Side-chain changes in a minibinder against a peroxiredoxin family protein

The starting design is an 88-residue minibinder, modelled with its second and third helices lying across a mostly helical patch of its target, a peroxiredoxin family protein.

Target sequence: MSEKKKRIAIIASKADIPGAYPPLLLATTAAAMDYEVGIFFTFFGLNLLKKKKLKKIKITPAGETAMPMPIPQIVGMLPGMTGMATLMMKSWMKKANVATLQELMDIAVESGVELIACEMTKAVMKIKDKDLIENCTPGGAATFLEFASEAEITLYI

Starting design: SNTPKEQAKLAEIGRLMGELFREIMAEPDWDDNTIAIPIRIALIRAAVAAGSLRGTRKQTELLLNNKKIKLPPNAERKLRRVLRILDQ

Co-folded model of the target and the binder:
Amino acid sequence: MSEKKKRIAIIASKADIPGAYPPLLLATTAAAMDYEVGIFFTFFGLNLLKKKKLKKIKITPAGETAMPMPIPQIVGMLPGMTGMATLMMKSWMKKANVATLQELMDIAVESGVELIACEMTKAVMKIKDKDLIENCTPGGAATFLEFASEAEITLYI
Amino acid sequence: SNTPKEQAKLAEIGRLMGELFREIMAEPDWDDNTIAIPIRIALIRAAVAAGSLRGTRKQTELLLNNKKIKLPPNAERKLRRVLRILDQ
Repeated sequence: MSEKKKRIAIIASKADIPGAYPPLLLATTAAAMDYEVGIFFTFFGLNLLKKKKLKKIKITPAGETAMPMPIPQIVGMLPGMTGMATLMMKSWMKKANVATLQELMDIAVESGVELIACEMTKAVMKIKDKDLIENCTPGGAATFLEFASEAEITLYI
Repeated sequence: SNTPKEQAKLAEIGRLMGELFREIMAEPDWDDNTIAIPIRIALIRAAVAAGSLRGTRKQTELLLNNKKIKLPPNAERKLRRVLRILDQ
């Protein structure tokens, strides 16, 4: 006799690094814990489902993981290497963050996470089905609410 | 719920995957193309912590069978050890 899997339902509404990371991390972690997982991608979050969009996610200073110390002031005091060292660090961090998001999306697909693309957002933003990855399912608020009605955990991110 | 034997399997796998995670994270070579390994090991550890034998096997197999990820030999040995422990 198999028990019914616990279910987690997630709304993903953002596509910058701080907004995109938690829904993908929690979905992949929950799937690894044997949850039935669904993510409803709406508003700017729908951009996470665009082909190749994860490689083009804008990383801003406000949207990146904050350094724990006042790096600009310290680096400004180091002669000869200030600008180059800072540029290399920001580039490396951006590249690592993008690679992490791509890997989490790949894992979500491999793990059978339900990726629901909001139909209203597609219409409003003029996003066509061919612009989205094939591993997503079209749906609306009712689709998500039906999934979420039996979820033990529901998160809006 | 897990039997004592199954709990012992998960405990051994947890120790093994903790060792592997520390080994991978201690390597001096950072490569964006290899970031997948520590992420996927962390997911195996999450399945172990959740007590899920099924989740542990699934995540281990997903990593071992991924054609795009070249595993260091030590990592491959430890991951195959996980499957052997689960099969005991």

On binder helix 2, L43 sits among target T28, T29, A32 and I107, while R40 forms salt bridges with target E103 and E110. Binder I35, A36 and I39 cover target A99, T100 and E103, and binder A50 meets target M33. On helix 3, R54 pairs with target D34, Q59 rests against target A32, and L62 against target E110. A binder loop residue, W30, reaches target W92.

All structures and effects on binding here are computed, and none has been tested by experiment. Each design changes the baseline, meaning the best design so far. Residues belong to the binder unless labelled as the target's.

1. With A36->V, I39->V, S52->D and G55->D together, the predicted hold on the target is far looser than the baseline's. The variant cannot be placed reliably, so its contacts are unknown. The valines alter side chains facing target T100 and E103, and the aspartates may bring negative charge too near target D34, but no single change can be blamed.

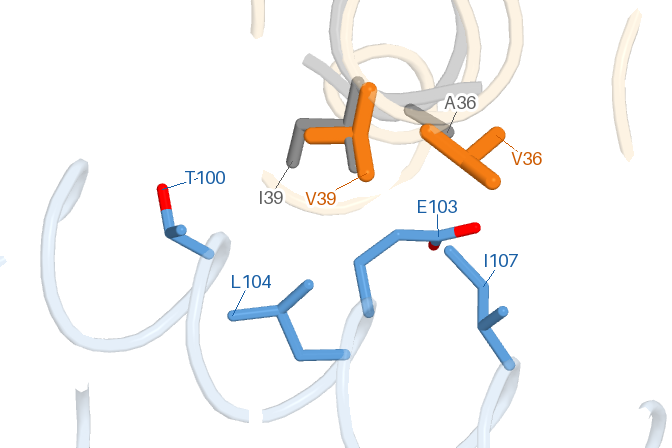
I39->V and A36->V near target T100 and E103, with the variant laid onto the earlier pose; old side chains are gray, new ones orange and target residues blue. Dashes in these pictures mark polar contacts in a single prediction; some don't hold up in repeat predictions, and the text doesn't count them.

2. Relative to the baseline, I39->T weakens the modelled association. Isoleucine lies against target T100 and E103, whereas the smaller, more polar threonine meets target A99 in a shifted pose. W30 and I35 also trade their partners for target N97 and K94, respectively. This suggests that I39 helps set the position of helix 2.

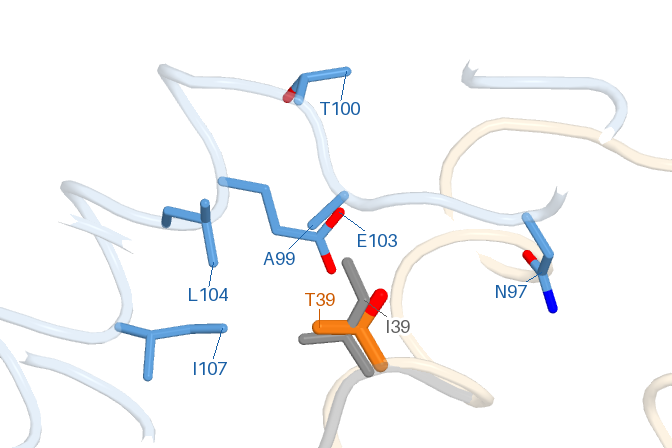
I39->T beside target A99, T100 and E103.

3. Predicted affinity for the A50->S variant goes up. Serine keeps alanine's contact with target M33. Elsewhere, A47 settles against target A32 and D32 against target A99, while W30 leaves target W92. The hydroxyl gains no evident hydrogen bond to the target, so the benefit may come from how helix 2 is seated. S50 joins the baseline.

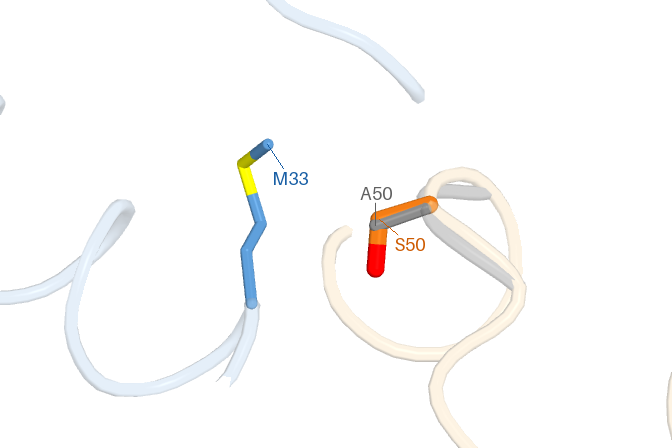
A50->S beside target M33, with the old binder laid onto the new pose.

4. In the A46->I variant, binding is predicted to be weaker than in the baseline. Alanine on helix 2 only grazes the target, and isoleucine makes fuller contact with target T29 and M33. However, L43 loses target T29 and A47 loses target A32. In this setting, the larger side chain seems to gain its contacts at its neighbours' expense.

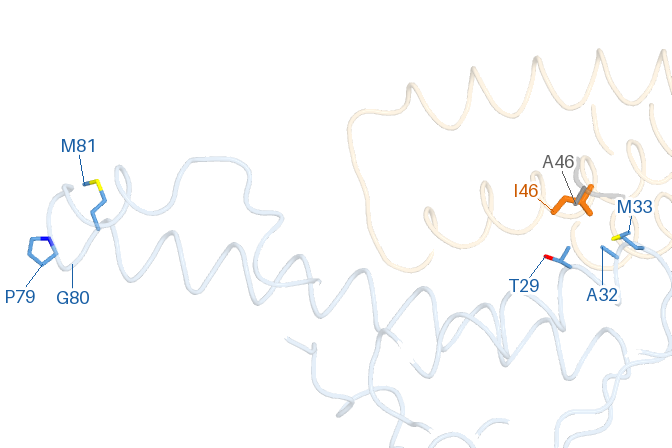
A46->I among target T29, A32, M33 and P79.

5. The I39->T change, now made with S50 present, is predicted to hurt badly. Isoleucine's contacts with target L87, T100 and E103 give way to one with target A99, which D32 no longer reaches. The pose shifts again, supporting the idea that threonine cannot hold this part of helix 2 in place.

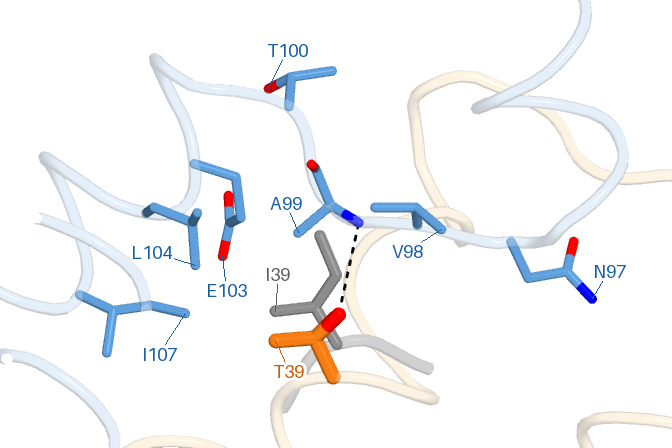
I39->T near target N97, A99, T100 and E103.

6. The L62->I change severely compromises predicted affinity. Both isomers lie against target E110. N66 gains a hydrogen bond to that glutamate, while D32 loses target A99. These modest differences do not explain so large a drop.

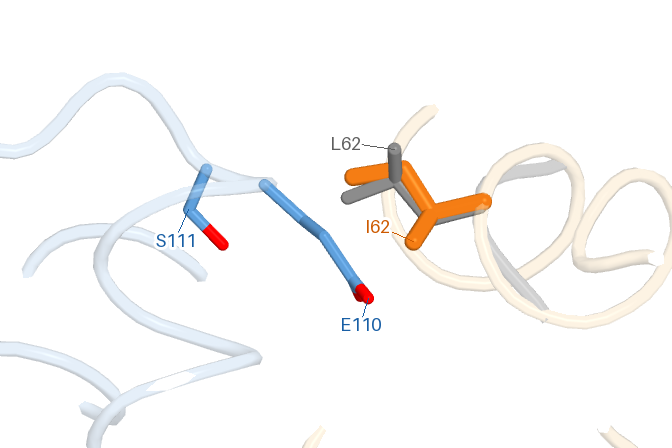
L62->I beside target E110 and S111, with the old binder laid onto the new pose.

7. Combining D29->E, A46->I, Q59->M and L62->I gives a firmer predicted hold than the baseline's. Methionine gives up glutamine's hydrogen bond to target S111 but spreads over target A31 as well as A32, a nonpolar surface suited to its flexible chain. I46 only brushes the target, I62 stays on target E110, and loop position 29 has no lasting contact before or after. N66 again gains its hydrogen bond to target E110.

Two of these changes were unfavourable alone, so their effects either depend on context or are outweighed here. M59 is a plausible contributor, but no design isolates it. All four changes are carried forward.

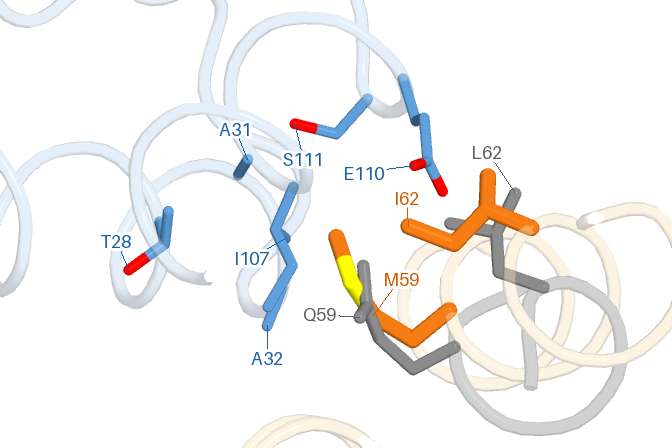
Q59->M and L62->I near target A31, A32, E110 and S111.

8. Relative to the baseline, P38->L strengthens the computed association. Neither residue has a persistent contact with the target, so the interface offers no explanation. Proline lacks the backbone amide hydrogen used in helical hydrogen bonding, and leucine may help by steadying helix 2. L38 joins the baseline.

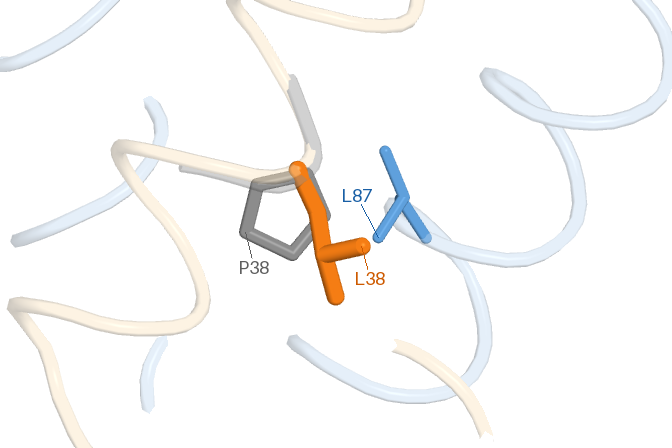
P38->L and target L87, with the old binder laid onto the new pose.

9. Predicted affinity for the A42->S variant stays about the same. This helix 2 position does not consistently touch the target with either side chain, which may be why an added hydroxyl matters little. The baseline keeps A42.

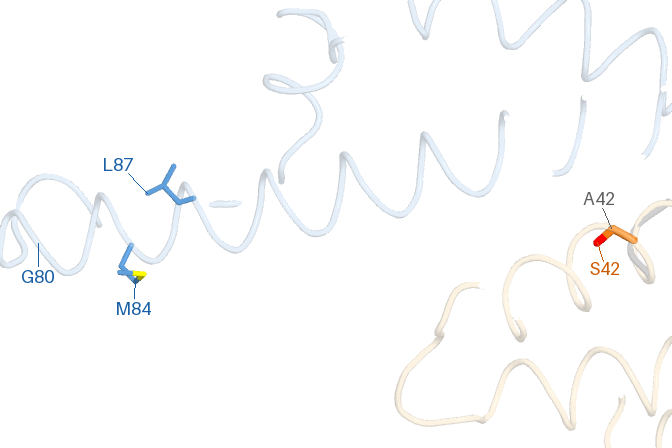
A42->S with target G80, M84 and L87.

10. In the R40->H variant, modelled binding is much weaker than in the baseline. Arginine pairs with both target E103 and E110 while lying along target I107. Histidine keeps the nonpolar contact and hydrogen-bonds to target E103, but both salt bridges disappear, and N66 switches from target E110 to E103. Shorter and mostly neutral, histidine is probably a poor match for this acidic pair.

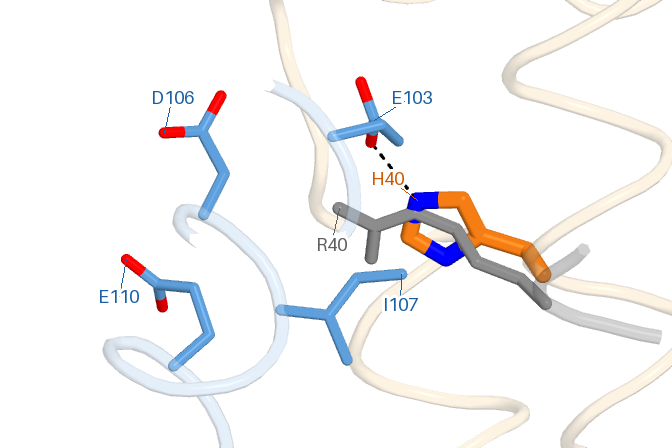
R40->H facing target E103, I107 and E110.

11. Together, D32->E, L43->F, A47->G and S50->L are expected to hurt binding greatly. Phenylalanine reaches target T29 and L104 but loses leucine's contact with target A32, which G47 now only skims. L50 stays against target M33, and E32 finds no stable partner. The pose shifts, and A36 and I46 lose contacts. The aromatic ring may be too bulky for the centre of the interface, although these helix 2 changes cannot be separated.

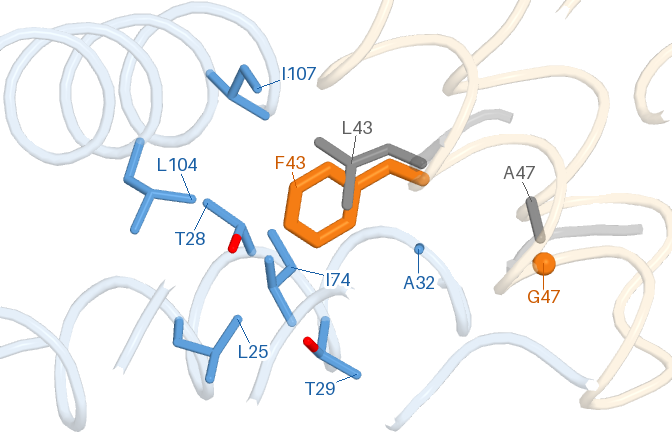
L43->F and A47->G near target T28, T29, A32, L104 and I107.

12. The G55->W change sharply compromises predicted affinity. Glycine on helix 3 scarcely meets target A32 and D34. Tryptophan covers both, along with target A31 and S111, and hydrogen-bonds to the aspartate. Meanwhile, K58 loses target S111 and M59 loses target A31. The ring appears to crowd its neighbours off surface they already occupy.

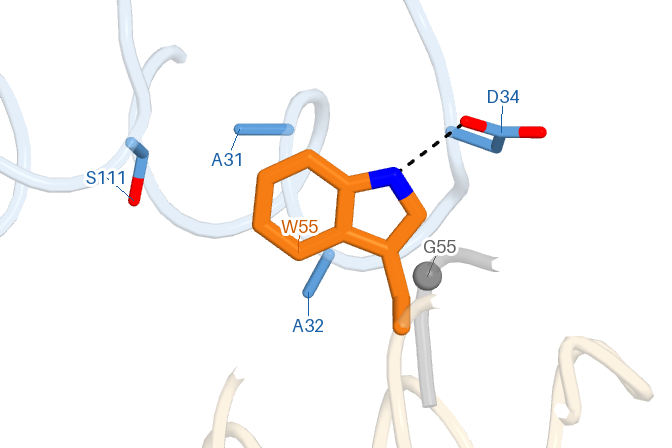
G55->W against target A31, A32, D34 and S111.

13. Judged against the baseline, the A47->L variant's predicted hold is far looser. Leucine adds target M33 to alanine's contact with target A32, and M25 picks up target T86, L87 and K90. But L43 loses target T28 and A32, and I46 loses target T29. The extra bulk probably props the middle of helix 2 away from the target, a cost that peripheral contacts do not repay.

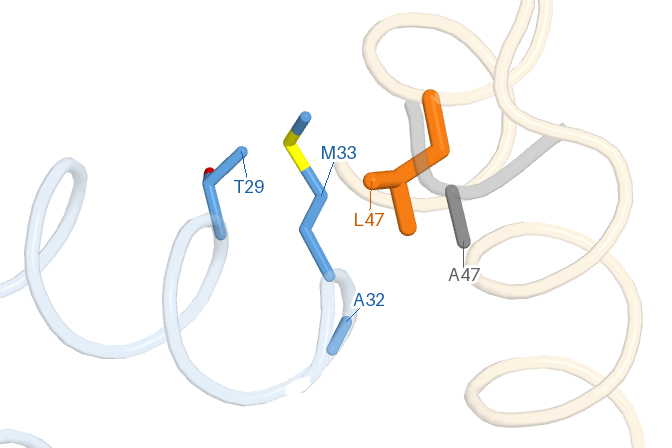
A47->L beside target T29, A32 and M33.

14. Relative to the baseline, K58->E weakens the predicted association. Lysine on helix 3 rests against target S111, close to the similarly charged target K5. Glutamate loses the serine contact and ends up near target D34, with no salt bridge to target K5. Reversing the charge seems merely to exchange one repulsion for another while sacrificing packing.

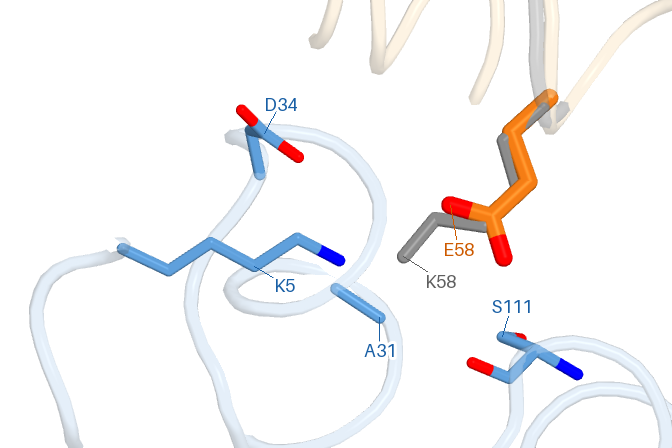
K58->E near target K5, D34 and S111.

15. Predicted affinity for the R40->M variant goes down steeply. No dependable bound arrangement emerges, so the new contacts are unknown. Methionine is long and flexible but cannot replace arginine's salt bridges to target E103 and E110. Taken with the histidine result, this points to a need for positive charge as well as reach.

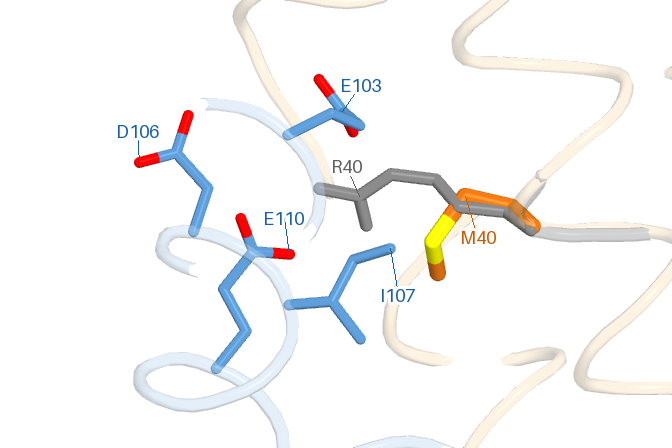
R40->M near target E103, I107 and E110, with the variant laid onto the earlier pose.

16. In the I62->N variant, computed binding is weaker than in the baseline. Isoleucine leans on target E110, whereas asparagine makes only glancing contact with target E110 and S111. New contacts from I39 to target L87 and from I46 to target M33 do not compensate. A nonpolar side chain may cover the glutamate's carbon stem better, although the earlier difference between leucine and isoleucine suggests that shape and context also count.

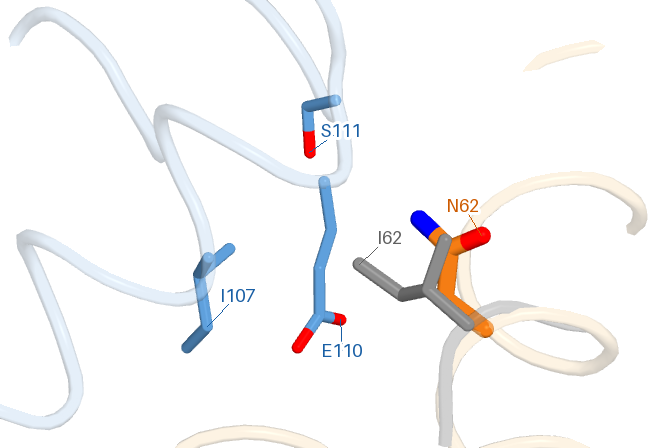
I62->N near target I107, E110 and S111.

The best overall is design 8, which carries D29->E, P38->L, A46->I, A50->S, Q59->M and L62->I. It is predicted to bind far better than the starting design, and its interface is modelled with confidence.

Final design: SNTPKEQAKLAEIGRLMGELFREIMAEPEWDDNTIAILIRIALIRIAVASGSLRGTRKMTEILLNNKKIKLPPNAERKLRRVLRILDQ

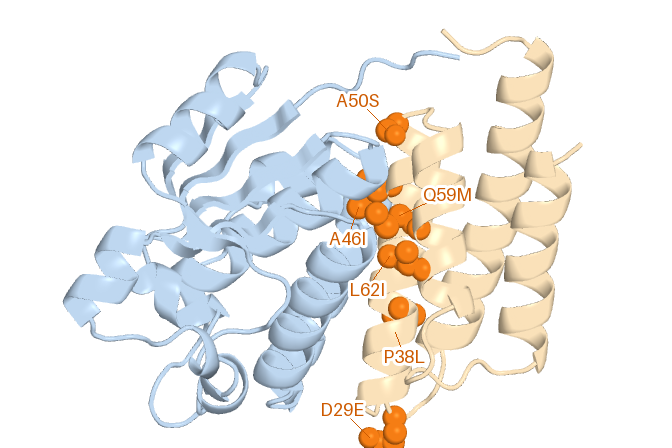
The whole final complex, with the target pale blue, the binder pale orange and side chains that differ from the start as orange spheres.

Against this target, the predictions favor a long, positive side chain at binder position 40, where arginine spans target E103 and E110. Beside it they favor aliphatic packing, with I39 on target T100 and E103 and L43 among target T28, A32 and I107. Small residues suit the close approaches: A47 at target A32, S50 at target M33, and G55 near target A32 and D34. Leucine is preferred to proline at position 38, even without a lasting contact.

On helix 3, the favored design pairs R54 with target D34 and lays K58 against target S111, M59 across target A31 and A32, and I62 against target E110, which also takes a hydrogen bond from loop residue N66. E29, I46, M59 and I62 improve on the original residues only as a tested group.

The predictions argue against removing the charge at position 40, placing short polar residues at 39 or 62, putting glutamate at 58 near target D34, and adding bulk at 47 or 55. A larger side chain's new contacts tend not to pay when its neighbours lose theirs.